# An antibody Fv against a Bacillus cereus group-specific protein

A phenylalanine stands out at this site, on a loop just ahead of a strand rich in serine, isoleucine and leucine. It belongs to the target, a group-specific protein from the Bacillus cereus group, or possibly one domain of it.

Target: MYQLEYRLRDETPIYHFKQMEIGQIFAHRTTNHHILDGKTYTSISVAVEDDLFVIYVDPSYTSLPNEIYTYKTPHVELHLESPFSSILIDTIDCVNFTNLQMYMGTDYFNWKEKTYTVKDSVVDVGRGVYMLIIDETM

Starting Fv: VH: QVQLKESGPGLVQPSQTLSLTCTVSGFSLTDDVLNWVRQATGRGLEWMGGVAGSGSTAYNSALKSRLTITRDTSKSQVFLKMHSLQSEDTATYYCARGQKVGGLIRNFLLAWGQGTTVTVSS VL: DIQMTQSPASLSASLGETVTIECRASEDVTYDLAWYQQKPGKSPQLLIYNTYNLYTGVPSRFSGSGSGTQYSLKINSLQSEDVASYFCQHYFGEPLTFGGGTKLELK

Predicted starting complex, target first:
């Protein structure tokens, strides 16, 4: 188990997690947008300080809190990009967070005989849900 | 603080063109989806259309032939124009904000304006 | 277009009762379903989004459930301030469509 801290540009810590698996930490460190305590943050950069992993973020929008847990194992939601509405088209049931972070950190992937381009990524910490915003390539 | 306010004429005549303005504050039109919804007295809600943060528009197919939605992002305003008004277009017209997180767009209507009532009568 | 069928159209209940309002979509909307409350003379207000999630400030006596094409809004321990019309709405693509509404009144 490892530690992860979210910080603003001025070094102000905003969240600190004392026990995370290394795969989960890397999934967070490669995710573009983070929903924490009803607020949305956009990733700037990442750092390692001794035994502490750090993600630097800027505030973005206030997001709505997640009040319902819906997954028992690590999952990635696949949301098809649209100018007016994103559509949840599938989920990936991951064996563990090491497997999950492979999806969160890639630009392209194959799923059910289709190739997808990753356009953006979001983690909803309250729901424990990892999301990819994708477009079909080919 | 998110705020939306509709403005426009209260009374219009049949066959005329309706022009409404939604003025917003507390969020950017380039970041979120803005929708128009109407409600005839004592009746249900009808989505008319909207404009995404990208500037792309979408319209209810029943209204598409006479409806145009535009915006001025520098003034934080969205406009609705609807031609060939008839008595069944009498309704309260609302603008409402959808939600976006990065590239994730979930177009449920988290904030609504107070509405503006438009009566179409001869 | 996805059609939303809401039932009942009207409902009378006593204070403290539990009421349930149903919403059926003509197609699978994959949890992309919201509920709105509209008090007389007011604009609609968001109650629930993503089927289950309470909007900020909404009392915990409201709850949402469902999946696929079948969704429900439940109000536990009905209060006098719950007298309103209730609407479901999907946002699984466009156009957005609403249910016909349920008018809730006290007995």
């Amino acid at each position: 188990m490892y530690q992860l801290e979210y910080r603003l540009r001025d070094e102000t810590p905003i969240y600190h997690f004392k026990q995370m698996e290394i795969g989960q930490i890397f999934a967070h460190r490669t995710t573009n947008h983070h929903i924490l305590d009803g607020k949305t943050y956009t990733s700037i950069s990442v750092a390692v300080e001794d035994d502490l992993f750090v993600i630097y973020v800027d505030p973005s929008y206030t997001s709505l809190p997640n009040e319902i847990y819906t997954y028992k194992t690590p999952h990635v939601e696949l949301h098809l990009e649209s100018p007016f509405s994103s559509i949840l088209i599938d989920t990936i049931d991951c064996v563990n967070f090491t497997n999950l972070q492979m999806y969160m950190g890639t630009d392209y992937f194959n799923w059910k005989e289709k190739t997808y381009t990753v356009k953006d990524s979001v983690v909803d910490v309250g729901r424990g849900v990892y999301m990819l915003i994708i477009d079909e390539t080919m | 603080q998110v705020q939306l306010k509709e403005s426009g004429p209260g009374l219009v005549q049949p066959s005329q063109t309706l022009s409404l303005t939604c003025t917003v504050s507390g969020f950017s039109l380039t970041d979120d989806v803005l929708n128009w919804v109407r409600q005839a007295t004592g009746r249900g809600l009808e989505w008319m259309g909207g404009v995404a943060g990208s500037g792309s528009t979408a319209y209810n197919s029943a209204l598409k032939s006479r409806l145009t939605i535009t915006r001025d992002t520098s003034k934080s305003q969205v406009f609705l124009k609807m031609h060939s008004l008839q008595s069944e277009d009498t309704a309260t017209y609302y603008c409402a904000r959808g939600q976006k997180v990065g590239g994730l767009i979930r177009n449920f209507l988290l904030a609504w304006g107070q509405g503006t009532t438009v009566t179409v009568s001869s | 277009d996805i059609q939303m069928t809401q039932s009942p159209a009207s409902l009378s209940a006593s204070l403290g009762e539990t009421v349930t309002i149903e919403c059926r979509a003509s197609e699978d909307v994959t949890y992309d379903l919201a509920w709105y409350q509209q008090k007389p003379g007011k604009s609609p207000q968001l109650l629930i989004y993503n089927t289950y999630n309470l909007y900020t400030g909404v009392p915990s006596r409201f709850s949402g459930s469902g999946s696929g094409t079948q969704y429900s809004l439940k109000i536990n321990s009905l209060q006098s301030e719950d007298v309103a019309s209730y609407f479901c709405q999907h946002y699984f693509g466009e156009p957005l469509t609403f249910g016909g509404g349920t008018k809730l009144e006290l007995k």

The structures and binding effects here may be plausible, but they are computed rather than measured. Binder residues carry VH or VL and are numbered sequentially along each chain; unprefixed residues are the target's. Each mutant is built on, and compared with, the baseline, the best design so far.

## Around F84 and the adjoining strand

We begin with VH N35->K, VH N107->Q and VL Y55->E. Both asparagines graze F84, while the tyrosine lies against L64. The mutant ranks far lower. It has no dependable pose, so contacts cannot explain the result, though new charges near hydrophobic residues may be costly.

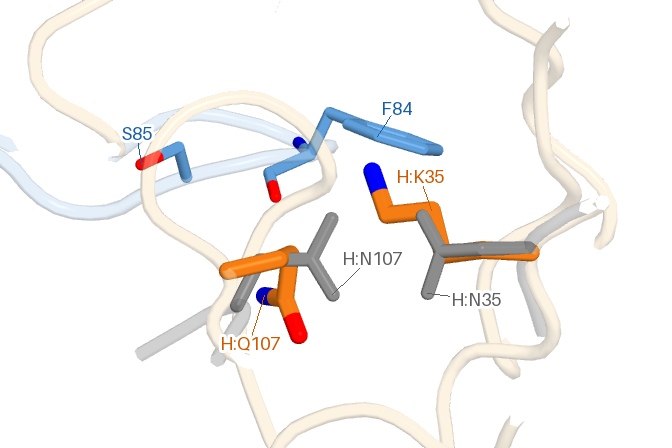
VH N107->Q and VH N35->K laid onto the earlier pose near F84 and S85, with old side chains gray, new ones orange and target residues blue. Each close-up shows one of several predicted models, with close polar atoms joined by dashes; the discussion ignores those that don't recur across predictions.

VH V33->I and VH I105->V trade a methyl group. Both original residues touch F84, and VH I105 also meets S85 and hydrogen-bonds to S86, backbone to backbone. The modelled interaction gets stronger, making this the baseline. VH V105 keeps those contacts and adds P83, VH I33 stays on F84, and VH N107 now bonds to the F84 backbone. The pair probably fits this loop more snugly.

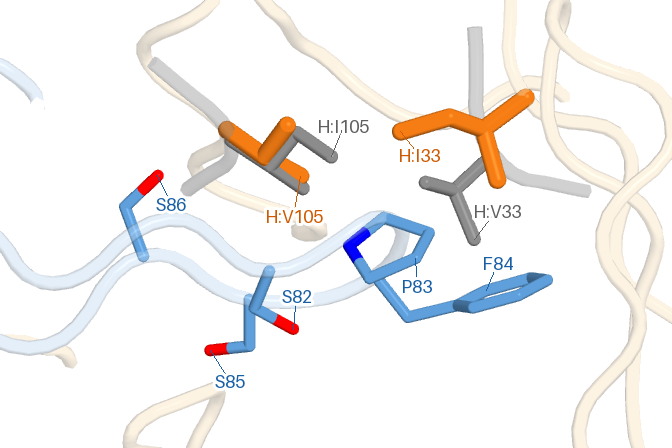
VH I105->V and VH V33->I beside P83, F84, S85 and S86.

Next come VL D32->N, VL F92->Y and VL E94->D, where the old residues respectively brush S86, rest on I87 and lean on F84. This mutant ranks higher, and all its edits carry forward. VL N32 touches L88 and hydrogen-bonds to its backbone, VL Y92 keeps I87, and VL D94 draws back from F84. A neutral amide may suit the greasy strand better than a carboxylate, though no edit is isolated.

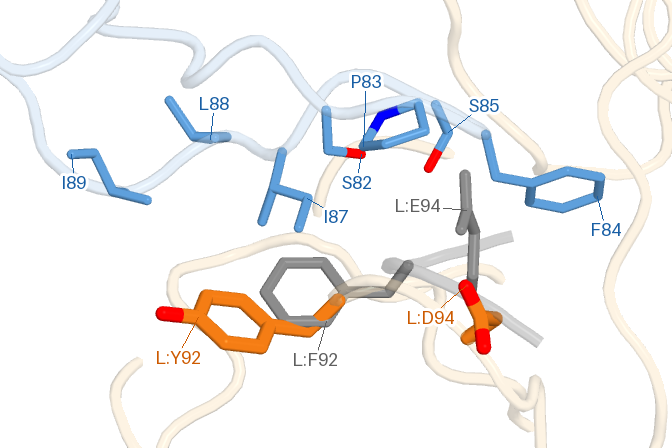
VL F92->Y and VL E94->D near F84, S85 and I87.

## The I35 and V122 patch, and the L88 edge

VH V101 sits against I35 and V122, whereas VL P95 has no lasting target contact. Combining VH V101->Y with VL P95->V is computed to be strongly unfavorable. The tyrosine lands on L64 and P65, the pose moves, and the VH G103 backbone loses its hydrogen bond to D120. The ring seems too large for the valine's niche.

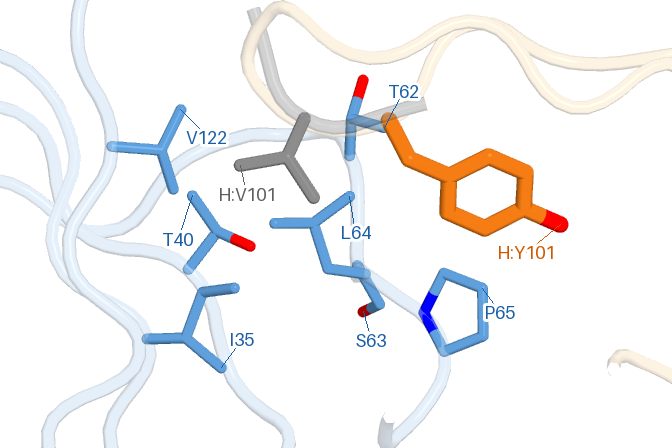
VH V101->Y among I35, V122, L64 and P65.

VH V101->W replaces the same valine, together with VL T30->F, whose threonine touches L88 and I89. The mutant comes out far behind in the prediction. Tryptophan also ends up on L64, with a displaced pose and no D120 bond, while VL F30 holds nothing steadily. The repetition points to bulk at VH 101.

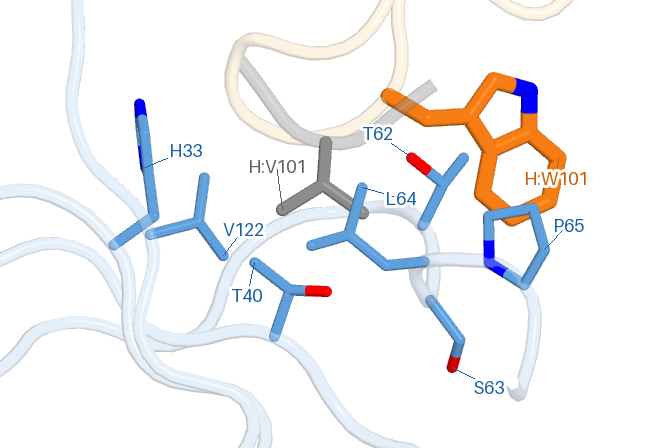
VH V101->W with L64, P65 and V122.

With VL Y31->Q and VL G93->F, we replace a tyrosine lying on L88 and a glycine skimming S85 and I87. The modelled interaction gets weaker. VL F93 reaches I87, but VL Q31 leaves L88 and VL T30 leaves I89. The new contact apparently fails to repay the lost hydrophobic cover.

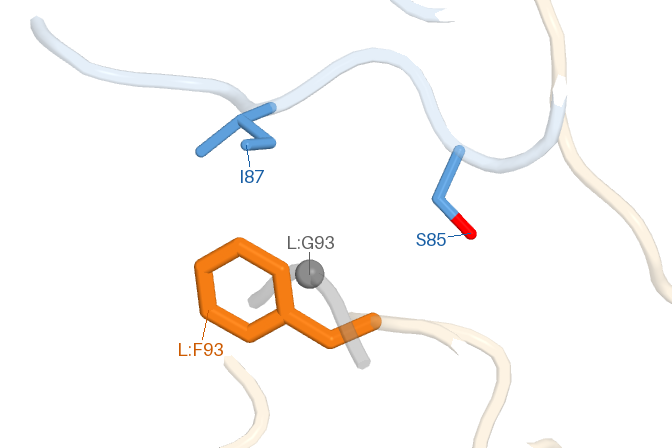
VL G93->F next to S85 and I87.

## The CDR-H3 tip and the L64 loop

VH R106->Y removes a positive charge close to R127. It comes with VL Y52->V and VL T56->I, at residues touching Y69 and P65 respectively. The set is predicted to be very harmful. VH Y106 finds L64, but VL V52 hardly reaches I68 or Y69, and VL I56 loses steady contact. Any relief from repulsion is probably outweighed by a looser hold on this loop.

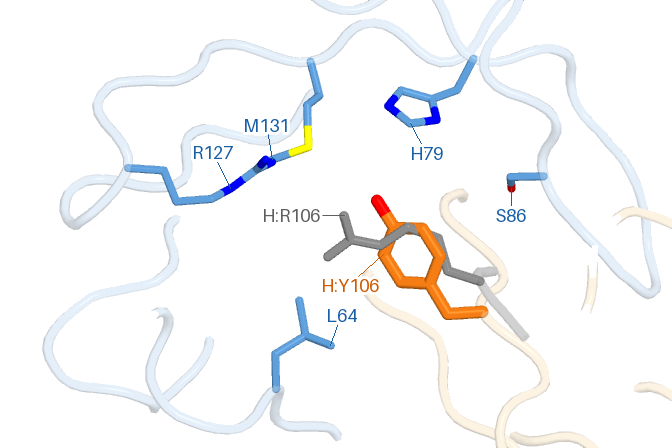
VH R106->Y near L64 and R127.

The following mutant carries VH T57->G, VH G102->P and VH G103->R. The threonine grazes F84, VH G102 lies lightly by H33 and D120, and VH G103 bonds to D120 through its backbone. It ranks much lower. The proline meets H33 and T40; the arginine forms a salt bridge with E81 but approaches K119 and merely leans on D120. This turn may need glycine's conformational freedom.

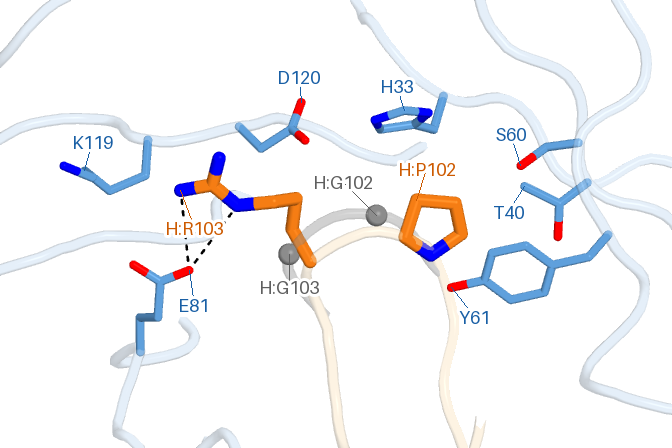
VH G103->R and VH G102->P among H33, T40, E81, K119 and D120.

Now take VH V101->R, VH F108->Y and VL N32->T. The valine contacts I35 and V122, the phenylalanine brushes L64, and the asparagine holds L88. The modelled interaction gets much weaker. VH R101 keeps I35 and makes salt bridges with E67 and D124, and VH Y108 touches P65. Yet the pose shifts, the D120 bond disappears and VL T32 lets go of L88. As with the aromatics, a large residue at VH 101 seems to dislodge the loop.

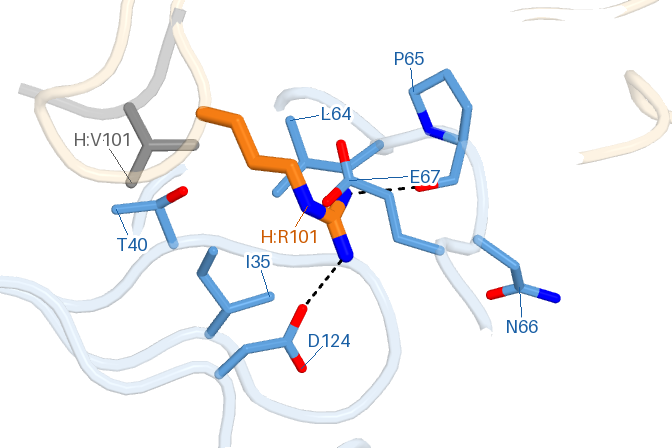
VH V101->R with I35, L64, E67 and D124.

VH L104 nestles against H79, V122 and I133, VL N32 bonds to the L88 backbone, and VL Y49 covers L64. The edits VH L104->T, VL N32->F and VL Y49->M are together computed to be highly unfavorable. No reliable pose emerges. Threonine would plausibly underfill the leucine's hydrophobic seat, and a phenyl ring cannot replace the amide's hydrogen bond.

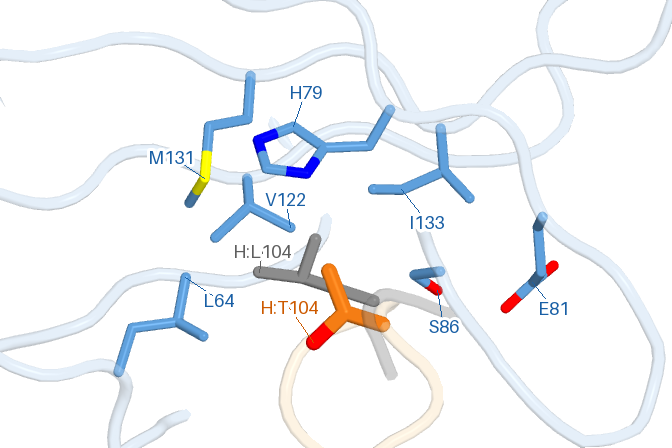
VH L104->T near H79, V122, M131 and I133.

## CDR-L2 and the stretch from E67 to Y69

VH G50->K, VL Y49->I and VL Y52->K change a glycine just within reach of F84 and tyrosines resting on L64 and Y69 respectively. The mutant comes out ahead in the prediction and becomes the baseline. VH K50 lies against F84, which VH I33 now leaves; VL I49 meets E67; and VL K52 both touches and hydrogen-bonds to Y69. VH R106 also gains a salt bridge with E67. The improvement may reflect better polar pairing along this acidic loop, but the edits share the credit.

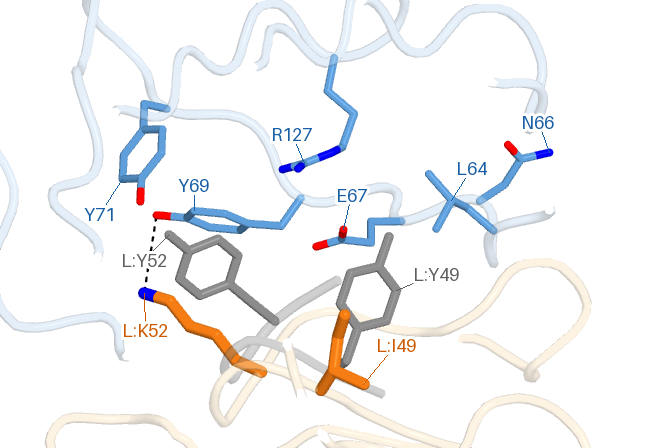
VL Y49->I and VL Y52->K near L64, E67 and Y69.

VL L54->F and VL D94->T alter a leucine on I68 and an aspartate at the fringe of F84. They are predicted to be harmless but no real help, so the baseline stays. VL F54 keeps I68 and adds a backbone-to-backbone hydrogen bond with it, while VL T94 just brushes S85. Neither side chain appears decisive.

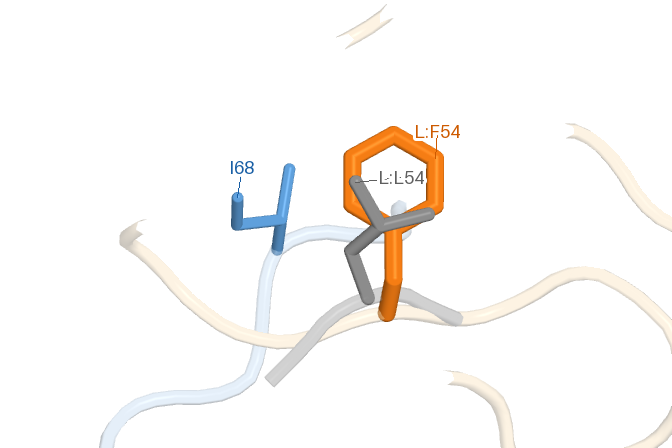
VL L54->F beside I68.

In VL T30->I, VL L54->R and VL Y92->R, the outgoing residues touch I89, I68 and I87 respectively. The ranking is about level, and the edits are not kept. Each replacement retains its partner, and VL R54 makes the same backbone bond as phenylalanine. These positions are probably exposed enough for an arginine's aliphatic stem to do the packing while its charge stays solvated.

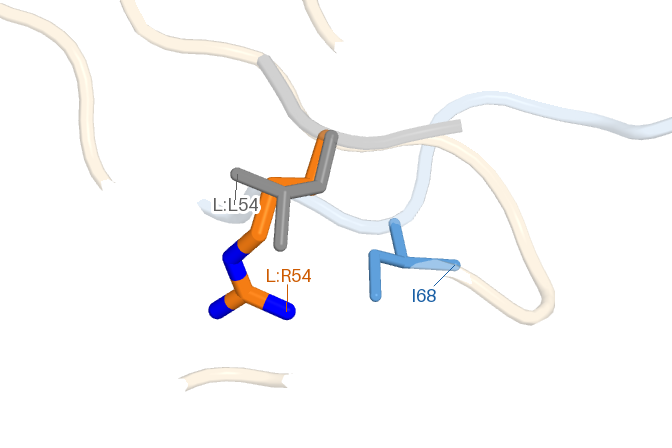
VL L54->R beside I68.

## CDR-H3 at S86 and H33

VH D31->N, VH S56->R and VH V105->P replace a faint contact with Y61, a contact with F84, and the valine that pairs backbones with S86. The mutant ranks far lower, with no trustworthy pose to inspect. Proline is the natural suspect, since it lacks the amide hydrogen that both isoleucine and valine offer for strand pairing.

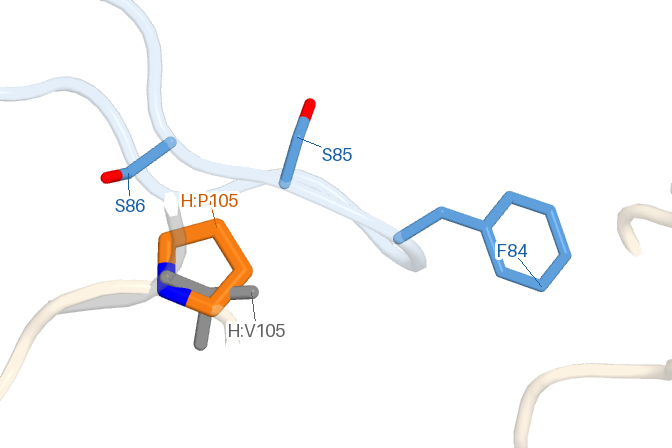
VH V105->P at F84, S85 and S86.

VH G102->E and VH F108->I involve a glycine grazing H33 and D120 and a phenylalanine that now has no steady target contact. The pair is computed to be very unfavorable. The glutamate touches H33 and hydrogen-bonds to S60, and the isoleucine stays clear of the target. However, VH V101 loses H33 and V122, and VH L104 loses V122 too. As with proline, a side chain at VH 102 may disturb the turn that seats its neighbours.

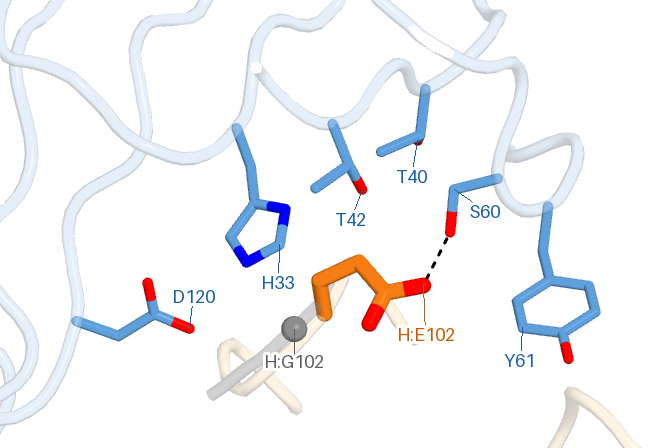
VH G102->E near H33, S60 and D120.

## What this surface asks of a binder

The best design overall ranks far higher than the start and has a confidently predicted interface. It carries VH V33->I, VH G50->K, VH I105->V, VL D32->N, VL Y49->I, VL Y52->K, VL F92->Y and VL E94->D.

Final Fv: VH: QVQLKESGPGLVQPSQTLSLTCTVSGFSLTDDILNWVRQATGRGLEWMGKVAGSGSTAYNSALKSRLTITRDTSKSQVFLKMHSLQSEDTATYYCARGQKVGGLVRNFLLAWGQGTTVTVSS VL: DIQMTQSPASLSASLGETVTIECRASEDVTYNLAWYQQKPGKSPQLLIINTKNLYTGVPSRFSGSGSGTQYSLKINSLQSEDVASYFCQHYYGDPLTFGGGTKLELK

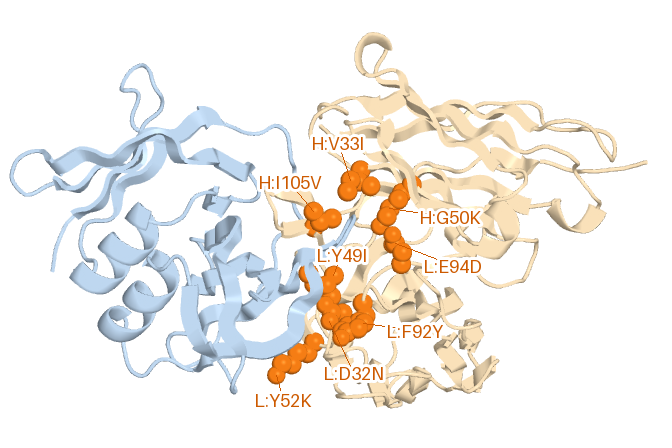
The whole final complex, target pale blue and binder pale orange, with side chains that differ from the start as orange spheres.

Every mutant combines edits, so preferences at single positions remain inferences. The predictions favor a compact hydrophobic residue at VH 101 against I35 and V122, and leucine at VH 104 against H79, V122, M131 and I133. Between them, they favor glycines at VH 102 and VH 103, keeping the backbone bond to D120. At VH 105, valine pairs with S86 and joins VH K50 and nearby small CDR-H2 residues around F84.

Toward the edges, the predictions favor an amide at VL 32 for the L88 backbone, an aromatic at VL 31, arginine at VH 106 for E67, and isoleucine at VL 49 with lysine at VL 52 along E67 to Y69. VL 54, VL 92 and VL 94 look tolerant. They argue against bulk at VH 101, a small polar residue at VH 104, proline at VH 105, and new salt bridges bought at the cost of the CDR-H3 tip's fit.